The target is barstar: MSATEAVVVMDGTRLVGHDKFHDSFAETFGFPDFYGRNMDAWIDCMSCLDDPDAGMSKLTIEPGKALTVRINNYLHFKDAAPQQWVDLMECAAFVNWRRTEKGRGAVLALAFYD

The starting antibody Fv, numbered sequentially along each chain, is: VH: QVQLQESGAGLVKPSETLSLTCGVAGGSSRLYYLSWIRQPPGKGLEWIGEIDSYRFTYYNPSLKSRVTISVDTSKSQFSLKLSSVTAADTAVYYCARRTIGSGQYGAFAYWGQGTLVTVSS VL: DIQMTQSPSILSASVGDRVTITCRASQSSHYSVAWYQQKPGKAPTLVIYDTTKLQSGVPSRFSGTESGTEFTLTISSLQPDDFATYYCQQSFGRPITFGQGTKLEIK

Predicted structure:
């Protein structure tokens, strides 16, 4: 994975519903066993993507770089779970905002592919 | 701007079911959790469980077999039922709300005033 | 389960003192912590969220910090209104857990 162009591909059809959303992210990123399957835990895990020693994700990127999460079939996700789609966008933006507020770079980008 | 108020019987007999409701007024956040938290007299806080804005429930494993949390949107209320109570269930019961995103990071910014429930014959 | 071990259990202090309350998480991680103040007969009120952020309306003498698995609430110059019980809380894991509390008493 390139240090400057890291991309993870996820299937939007597998994000519909609470359990599928958290299972998909926890499996893809390797969240800790004690992950609480809630969005503040998601925010905490995703905030640490550039810190492999934090123990919040097995999938990590180099410090100072950002990861793009590409959501394929995004219209299915958006149409089937519009509130989850908005929440994903807001929580991803919040990850970057809290990092920037603390003087760190953004770590996460979302890309939507049909 | 969110107001929470507990109601229910303050005295429950052993082996019966503790039942409380929480009226919820105000609030505009989309992603939130409505929680029940209890505090035995002179002791600390124990999270009982919560229901999220998608209607999924989450329970403390220590209480899971006895707890039901539900919501009645027509009355703007959510409820707690705790079955098979004993003296150990005597506590002040709080309803509380936490929000995420632009809110307080899953912190409980809004609490009811609390209601004492005593388990006694 | 993530356990939050809070110390001290009781803290005696005088008005004007700088006081520090510590909370240690049982799991090594970089998750967010909240702090609550509770006065007798009242519900808890939020003081600090996201480990370091001051809740609206809370005096600036309150602050939160972290180092490793240790989280700290500090009151820089204790006021009469600050004598209360304080709790830390994590919401990364379920069950959501609180520290056992620190009773801050007048000396």
């Amino acid at each position: 994975m390139s240090a400057t162009e890291a991309v993870v591909v996820m299937d939007g059809t597998r994000l519909v519903g609470h359990d599928k959303f958290h299972d998909s992210f926890a499996e893809t990123f390797g969240f800790p066993d004690f992950y609480g399957r809630n969005m503040d835990a998601w925010i905490d895990c995703m905030s640490c993507l550039d810190d492999p020693d934090a123990g919040m994700s097995k999938l990590t990127i180099e410090p100072g770089k950002a990861l793009t999460v590409r959501i394929n079939n995004y219209l299915h996700f958006k149409d089937a779970a519009p509130q989850q789609w908005v929440d994903l966008m807001e929580c991803a933006a919040f990850v970057n905002w809290r990092r920037t507020e603390k003087g760190r770079g953004a770590v996460l980008a979302l890309a939507f592919y049909d | 701007q969110v107001q929470l108020q507990e109601s229910g019987a303050g005295l429950v007999k052993p082996s019966e079911t503790l039942s409380l409701t929480c009226g919820v007024a105000g609030g505009s956040s989309r992603l939130y959790y409505l929680s029940w938290i209890r505090q035995p007299p002179g002791k600390g806080l124990e999270w009982i469980g919560e229901i999220d804005s998608y209607r999924f429930t989450y329970y403390n494993p220590s209480l899971k077999s006895r707890v039901t949390i539900s919501v009645d949107t027509s009355k703007s209320q959510f409820s707690l039922k705790l079955s098979s109570v004993t003296a150990a269930d005597t506590a002040v019961y709080y309803c509380a709300r936490r929000t995420i995103g632009s809110g307080q990071y899953g912190a409980f910014a809004y609490w009811g005033q609390g209601t004492l429930v005593t388990v006694s014959s | 389960d993530i356990q939050m071990t809070q110390s001290p259990s009781i803290l005696s202090a005088s008005v004007g003192d700088r006081v520090t309350i510590t909370c240690r998480a049982s799991q090594s991680s970089h998750y967010s912590v909240a702090w609550y103040q509770q006065k007798p007969g009242k519900a808890p009120t939020l003081v600090i969220y996201d480990t370091t952020k001051l809740q609206s309306g809370v005096p600036s003498r309150f602050s939160g910090t972290e180092s490793g698995t240790e989280f700290t609430l500090t009151i820089s110059s204790l006021q009469p209104d600050d004598f209360a019980t304080y709790y830390c809380q994590q919401s990364f894991g379920r069950p959501i857990t609180f520290g056992q509390g620190t009773k801050l008493e007048i000396k």

All structures and binding outcomes here are computed predictions, and none comes from an experiment.

What happens when p.Phe92Met puts a flexible side chain into VL CDR-L3? The variant is far inferior to the starting design by the score. VL Phe92 nestles among barstar's Pro32, Phe34, Tyr35, Ala41, Asp44, Cys45 and Met56, and its backbone hydrogen-bonds to that of Gly36. Methionine yields no reliable model of the complex, but it probably cannot fill this site as a flat ring does.

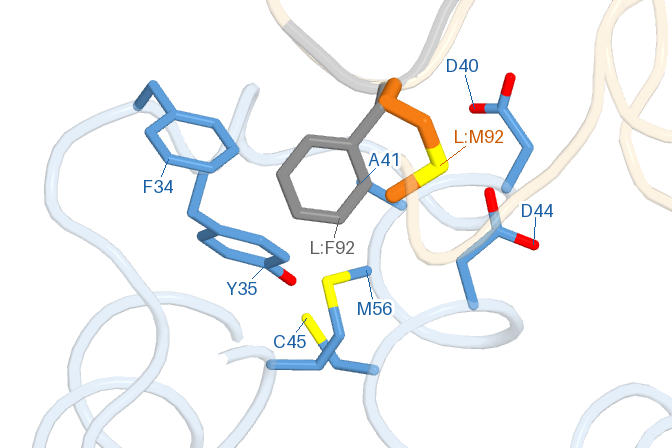
VL p.Phe92Met is laid onto the starting pose, with the old side chain gray, the new one orange, and barstar residues including Phe34, Tyr35 and Met56 blue. These views use one predicted model apiece and draw its polar contacts as dashes; a bond that most other predictions lack is treated as absent in the text.

Can a different ring serve there, as in VL p.Phe92His? It also underperforms the start by a wide margin in silico, and its placement is uncertain. Histidine is smaller and more polar than phenylalanine, so the site around barstar's Phe34 and Tyr35 seems to need both ring shape and hydrophobicity.

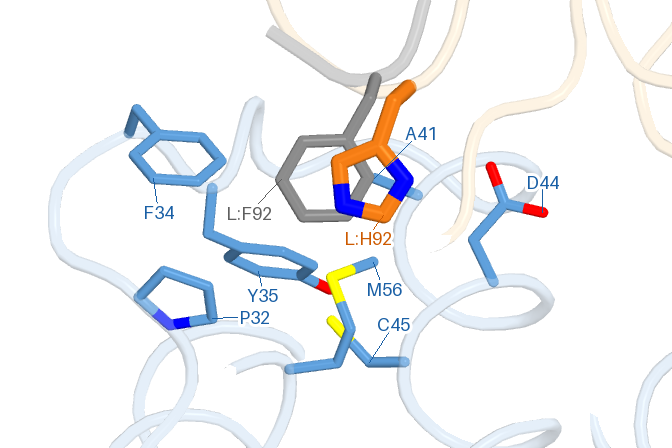
VL p.Phe92His is overlaid on the starting pose beside barstar's Pro32, Phe34 and Tyr35.

How does VH CDR-H3 respond to p.Tyr105Arg? The result is inferior to the start by the score. VH Tyr105 lies against barstar's Phe94 and Arg98 and hydrogen-bonds to the latter. The new contacts cannot be assigned with confidence, though a positive charge near Arg98 would plausibly be repelled.

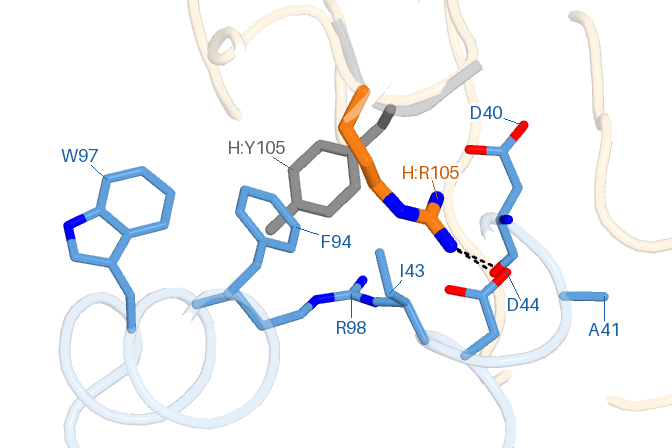
VH p.Tyr105Arg is shown with barstar's Phe94, Trp97 and Arg98.

What does a bulky aromatic do in VL CDR-L2, with p.Asp50Trp? In silico, it greatly underperforms the start. VL Asp50 forms a salt bridge with barstar's Arg98, which tryptophan cannot do. No dependable pose emerges, but losing that charge pair is a likely cause.

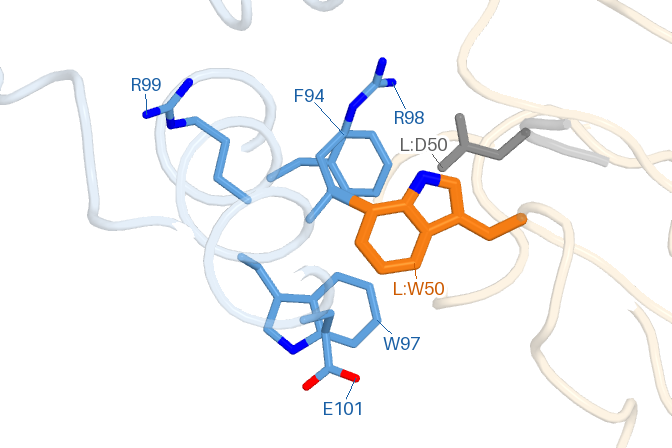
VL p.Asp50Trp appears with barstar's Trp97, Arg98 and Glu101.

What if VH CDR-H3 acquires a side chain through p.Gly101Leu? This variant outperforms the start in silico and becomes the best design so far. VH Gly101 only grazes barstar's Ile43 and Phe94, whereas leucine rests against Glu90, Cys91 and Phe94, probably burying helical surface that glycine leaves uncovered. Elsewhere, VL Asp50 gains a salt bridge to barstar's Lys102, while VH Tyr54, VL Ser91 and VL Arg94 lose hydrogen bonds. The leucine is carried forward.

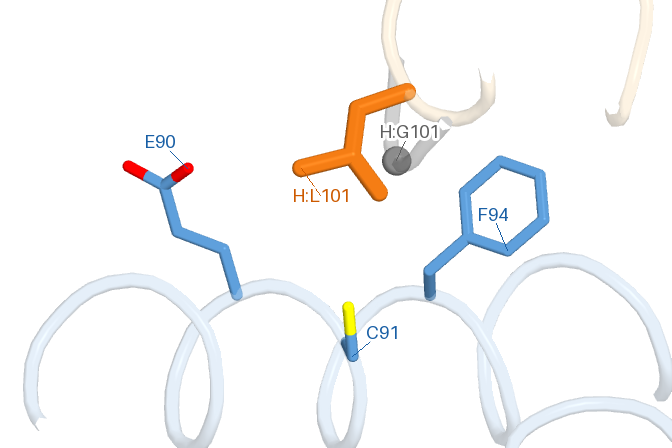
VH p.Gly101Leu is shown with barstar's Glu90, Cys91 and Phe94.

How does p.Ser32Pro fare in VL CDR-L1? By the score, it is far inferior to the best design so far. The backbone of VL Ser32 hydrogen-bonds to barstar's Asp44. Proline has no amide hydrogen to donate and constrains the loop, and either could explain why the variant has no convincing pose.

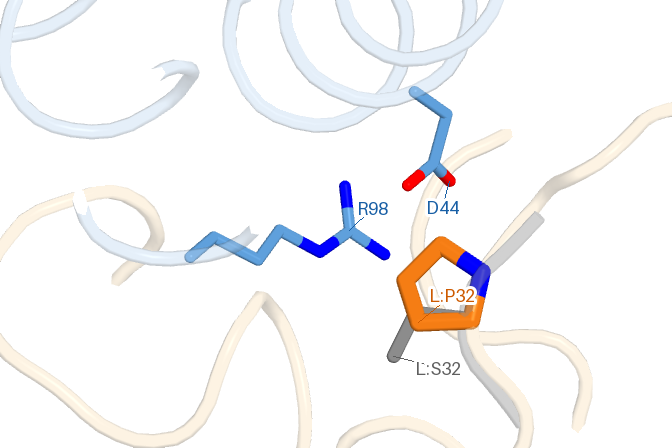
VL p.Ser32Pro is laid onto the earlier pose near barstar's Asp44 and Arg98.

Does lysine suit VH CDR-H3, in p.Tyr105Lys? It heavily underperforms the best design so far in silico. In that design, VH Tyr105 contacts barstar's Phe94, Trp97 and Arg98 and hydrogen-bonds to Glu101. Lysine cannot be placed reliably, but together with the arginine variant it suggests that positive charge is unwelcome here.

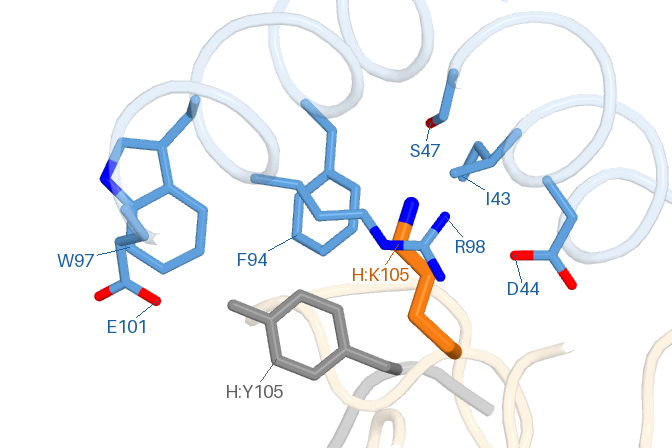
VH p.Tyr105Lys is overlaid on the earlier pose with barstar's Phe94, Trp97, Arg98 and Glu101.

Can a neutral amide stand in for an acid, with VL p.Asp50Gln? The score marks it as far inferior to the best design so far. VL Asp50 now pairs with both Arg98 and Lys102 of barstar. Glutamine, like tryptophan, gives no trustworthy complex, which points to the missing negative charge more than to bulk.

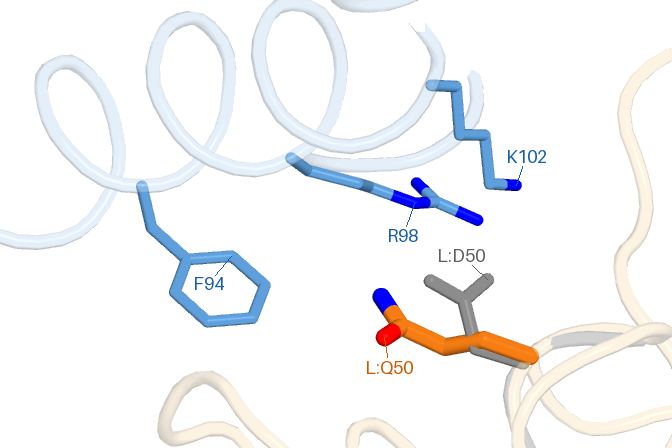
VL p.Asp50Gln is laid onto the earlier pose beside barstar's Arg98 and Lys102.

What follows from a large ring in VL CDR-L1, through p.Ser32Phe? The variant underperforms the best design so far in silico. Phenylalanine presses against barstar's Asp44 and Arg98, but serine's backbone hydrogen bond to Asp44 disappears. So do those from VL Ser28 and VL Ser91 to barstar's Ala54 and Asp40, respectively. The added packing apparently does not repay the lost polar contacts.

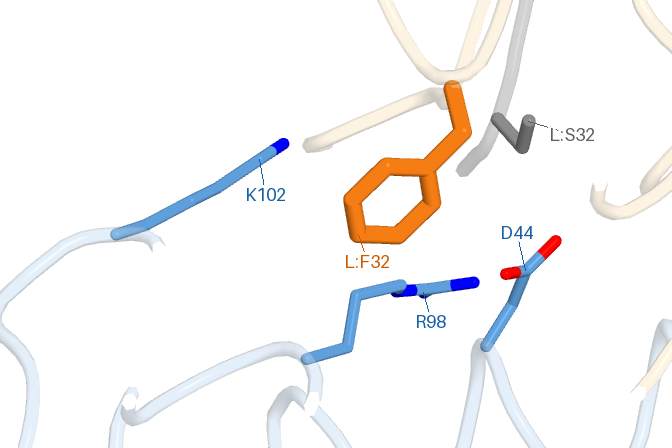
VL p.Ser32Phe appears with barstar's Asp44, Arg98 and Lys102.

What if p.Arg98Gly shortens a residue in VH CDR-H3? It proves far inferior by the score to the best design so far. The antibody's own VH Arg98 makes a salt bridge with barstar's Asp40. Glycine removes that charge and may loosen the loop, although the resulting pose is too uncertain to tell.

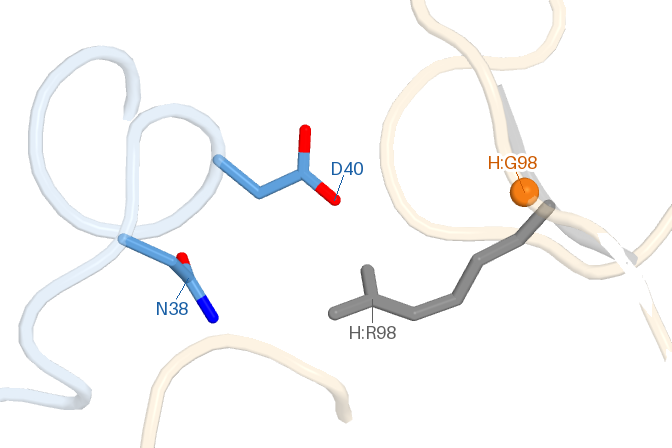
VH p.Arg98Gly is shown with barstar's Asn38 and Asp40.

How does p.Ile100Tyr do in the same VH loop? In silico it underperforms the best design so far severely. VH Ile100 sits against barstar's Met39 and Asp40. The longer tyrosine may crowd this helix, but there is no firm model to confirm it.

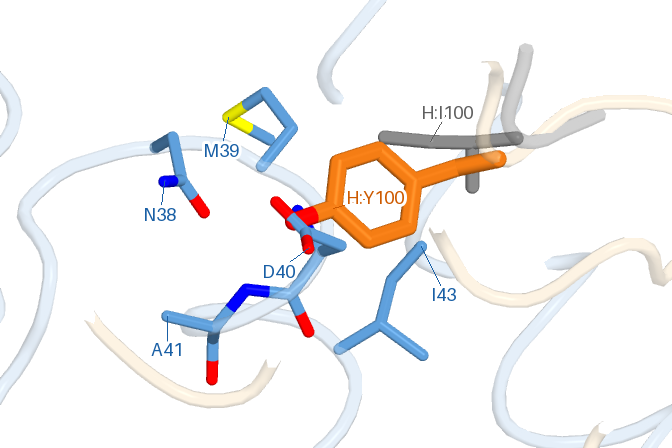
VH p.Ile100Tyr is overlaid on the earlier pose near barstar's Met39, Asp40 and Ile43.

What does reversing a charge in VL CDR-L3 do, with p.Arg94Asp? This variant is far inferior to the best design so far by the score. VL Arg94 lies along barstar's Gly36 and Asn38. Aspartate's placement is unresolved, but its negative charge may be repelled by acidic barstar residues such as Asp40.

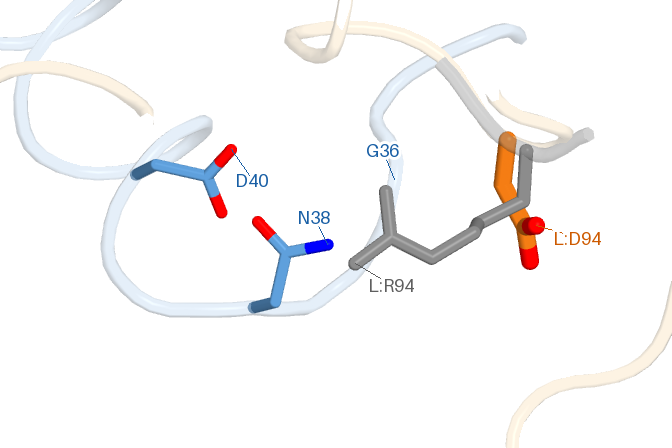
VL p.Arg94Asp is laid onto the earlier pose with barstar's Gly36, Asn38 and Asp40.

Does methionine suit VH CDR-H3, in p.Tyr105Met? It is superior by the score and joins VH Leu101 in the best design so far. Methionine gives up tyrosine's contacts with barstar's Phe94, Trp97 and Glu101, keeps Arg98, and reaches Asp40 and Ile43. Unlike arginine and lysine, it is flexible without being charged, which may let it settle against the hydrophobic Ile43 with no repulsion from Arg98.

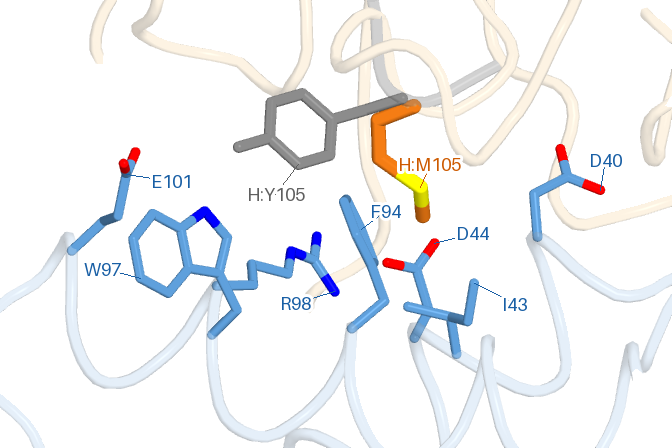
VH p.Tyr105Met appears with barstar's Asp40, Ile43, Phe94 and Arg98.

And what of a small amide in VL CDR-L3, with p.Arg94Asn? It outperforms the best design so far by a large margin in silico and is kept. Where arginine leans on barstar's Gly36 and Asn38, asparagine merely brushes Phe34 and Gly36. VH Tyr58 gains contact with barstar's Asn38, and VH Tyr54 loses a hydrogen bond to the backbone of barstar's Gln83. These contacts do not explain so large a gain, though the contrast with the similarly sized aspartate suggests that neutrality matters.

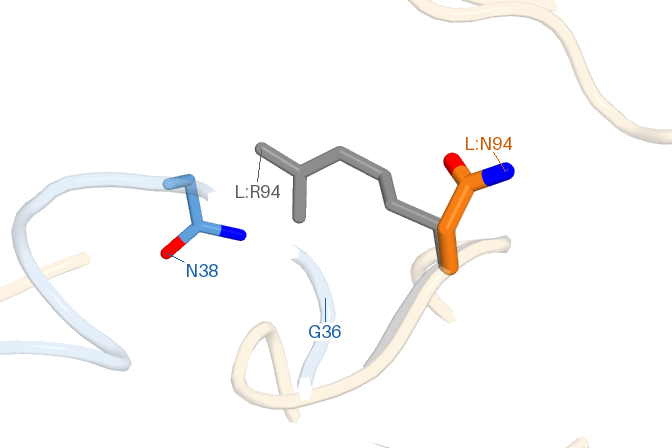
VL p.Arg94Asn is shown with barstar's Gly36 and Asn38.

The best design overall carries VH p.Gly101Leu, VH p.Tyr105Met and VL p.Arg94Asn. It is far superior to the start by the score, and its interface is modelled with confidence.

Its sequence is: VH: QVQLQESGAGLVKPSETLSLTCGVAGGSSRLYYLSWIRQPPGKGLEWIGEIDSYRFTYYNPSLKSRVTISVDTSKSQFSLKLSSVTAADTAVYYCARRTILSGQMGAFAYWGQGTLVTVSS VL: DIQMTQSPSILSASVGDRVTITCRASQSSHYSVAWYQQKPGKAPTLVIYDTTKLQSGVPSRFSGTESGTEFTLTISSLQPDDFATYYCQQSFGNPITFGQGTKLEIK

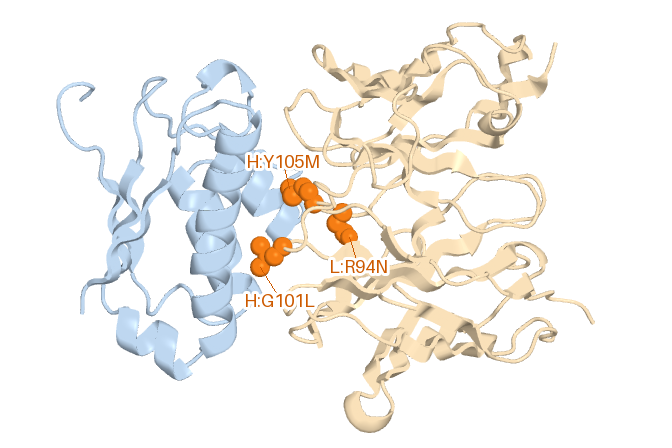
The whole final complex shows barstar in pale blue and the antibody in pale orange, with side chains that differ from the start as orange spheres.

Against barstar, the predictions favor a hydrophobic aromatic ring at VL 92, set among the target's Phe34, Tyr35 and their neighbors. They also favor matched charges, with VH Arg98 facing barstar's Asp40 and VL Asp50 facing its Arg98 and Lys102. Along the target's helices, the preferred side chains are nonpolar and nonaromatic: VH Ile100, Leu101 and Met105. Small, neutral polar residues do best at VL 32, where serine hydrogen-bonds to barstar's Asp44, and at VL 94, where asparagine makes little contact.

The same predictions argue against methionine or histidine at VL 92, removing the charge at VH 98 or VL 50, positive charge at VH 105, aspartate at VL 94, tyrosine at VH 100, and proline or a bulky ring at VL 32.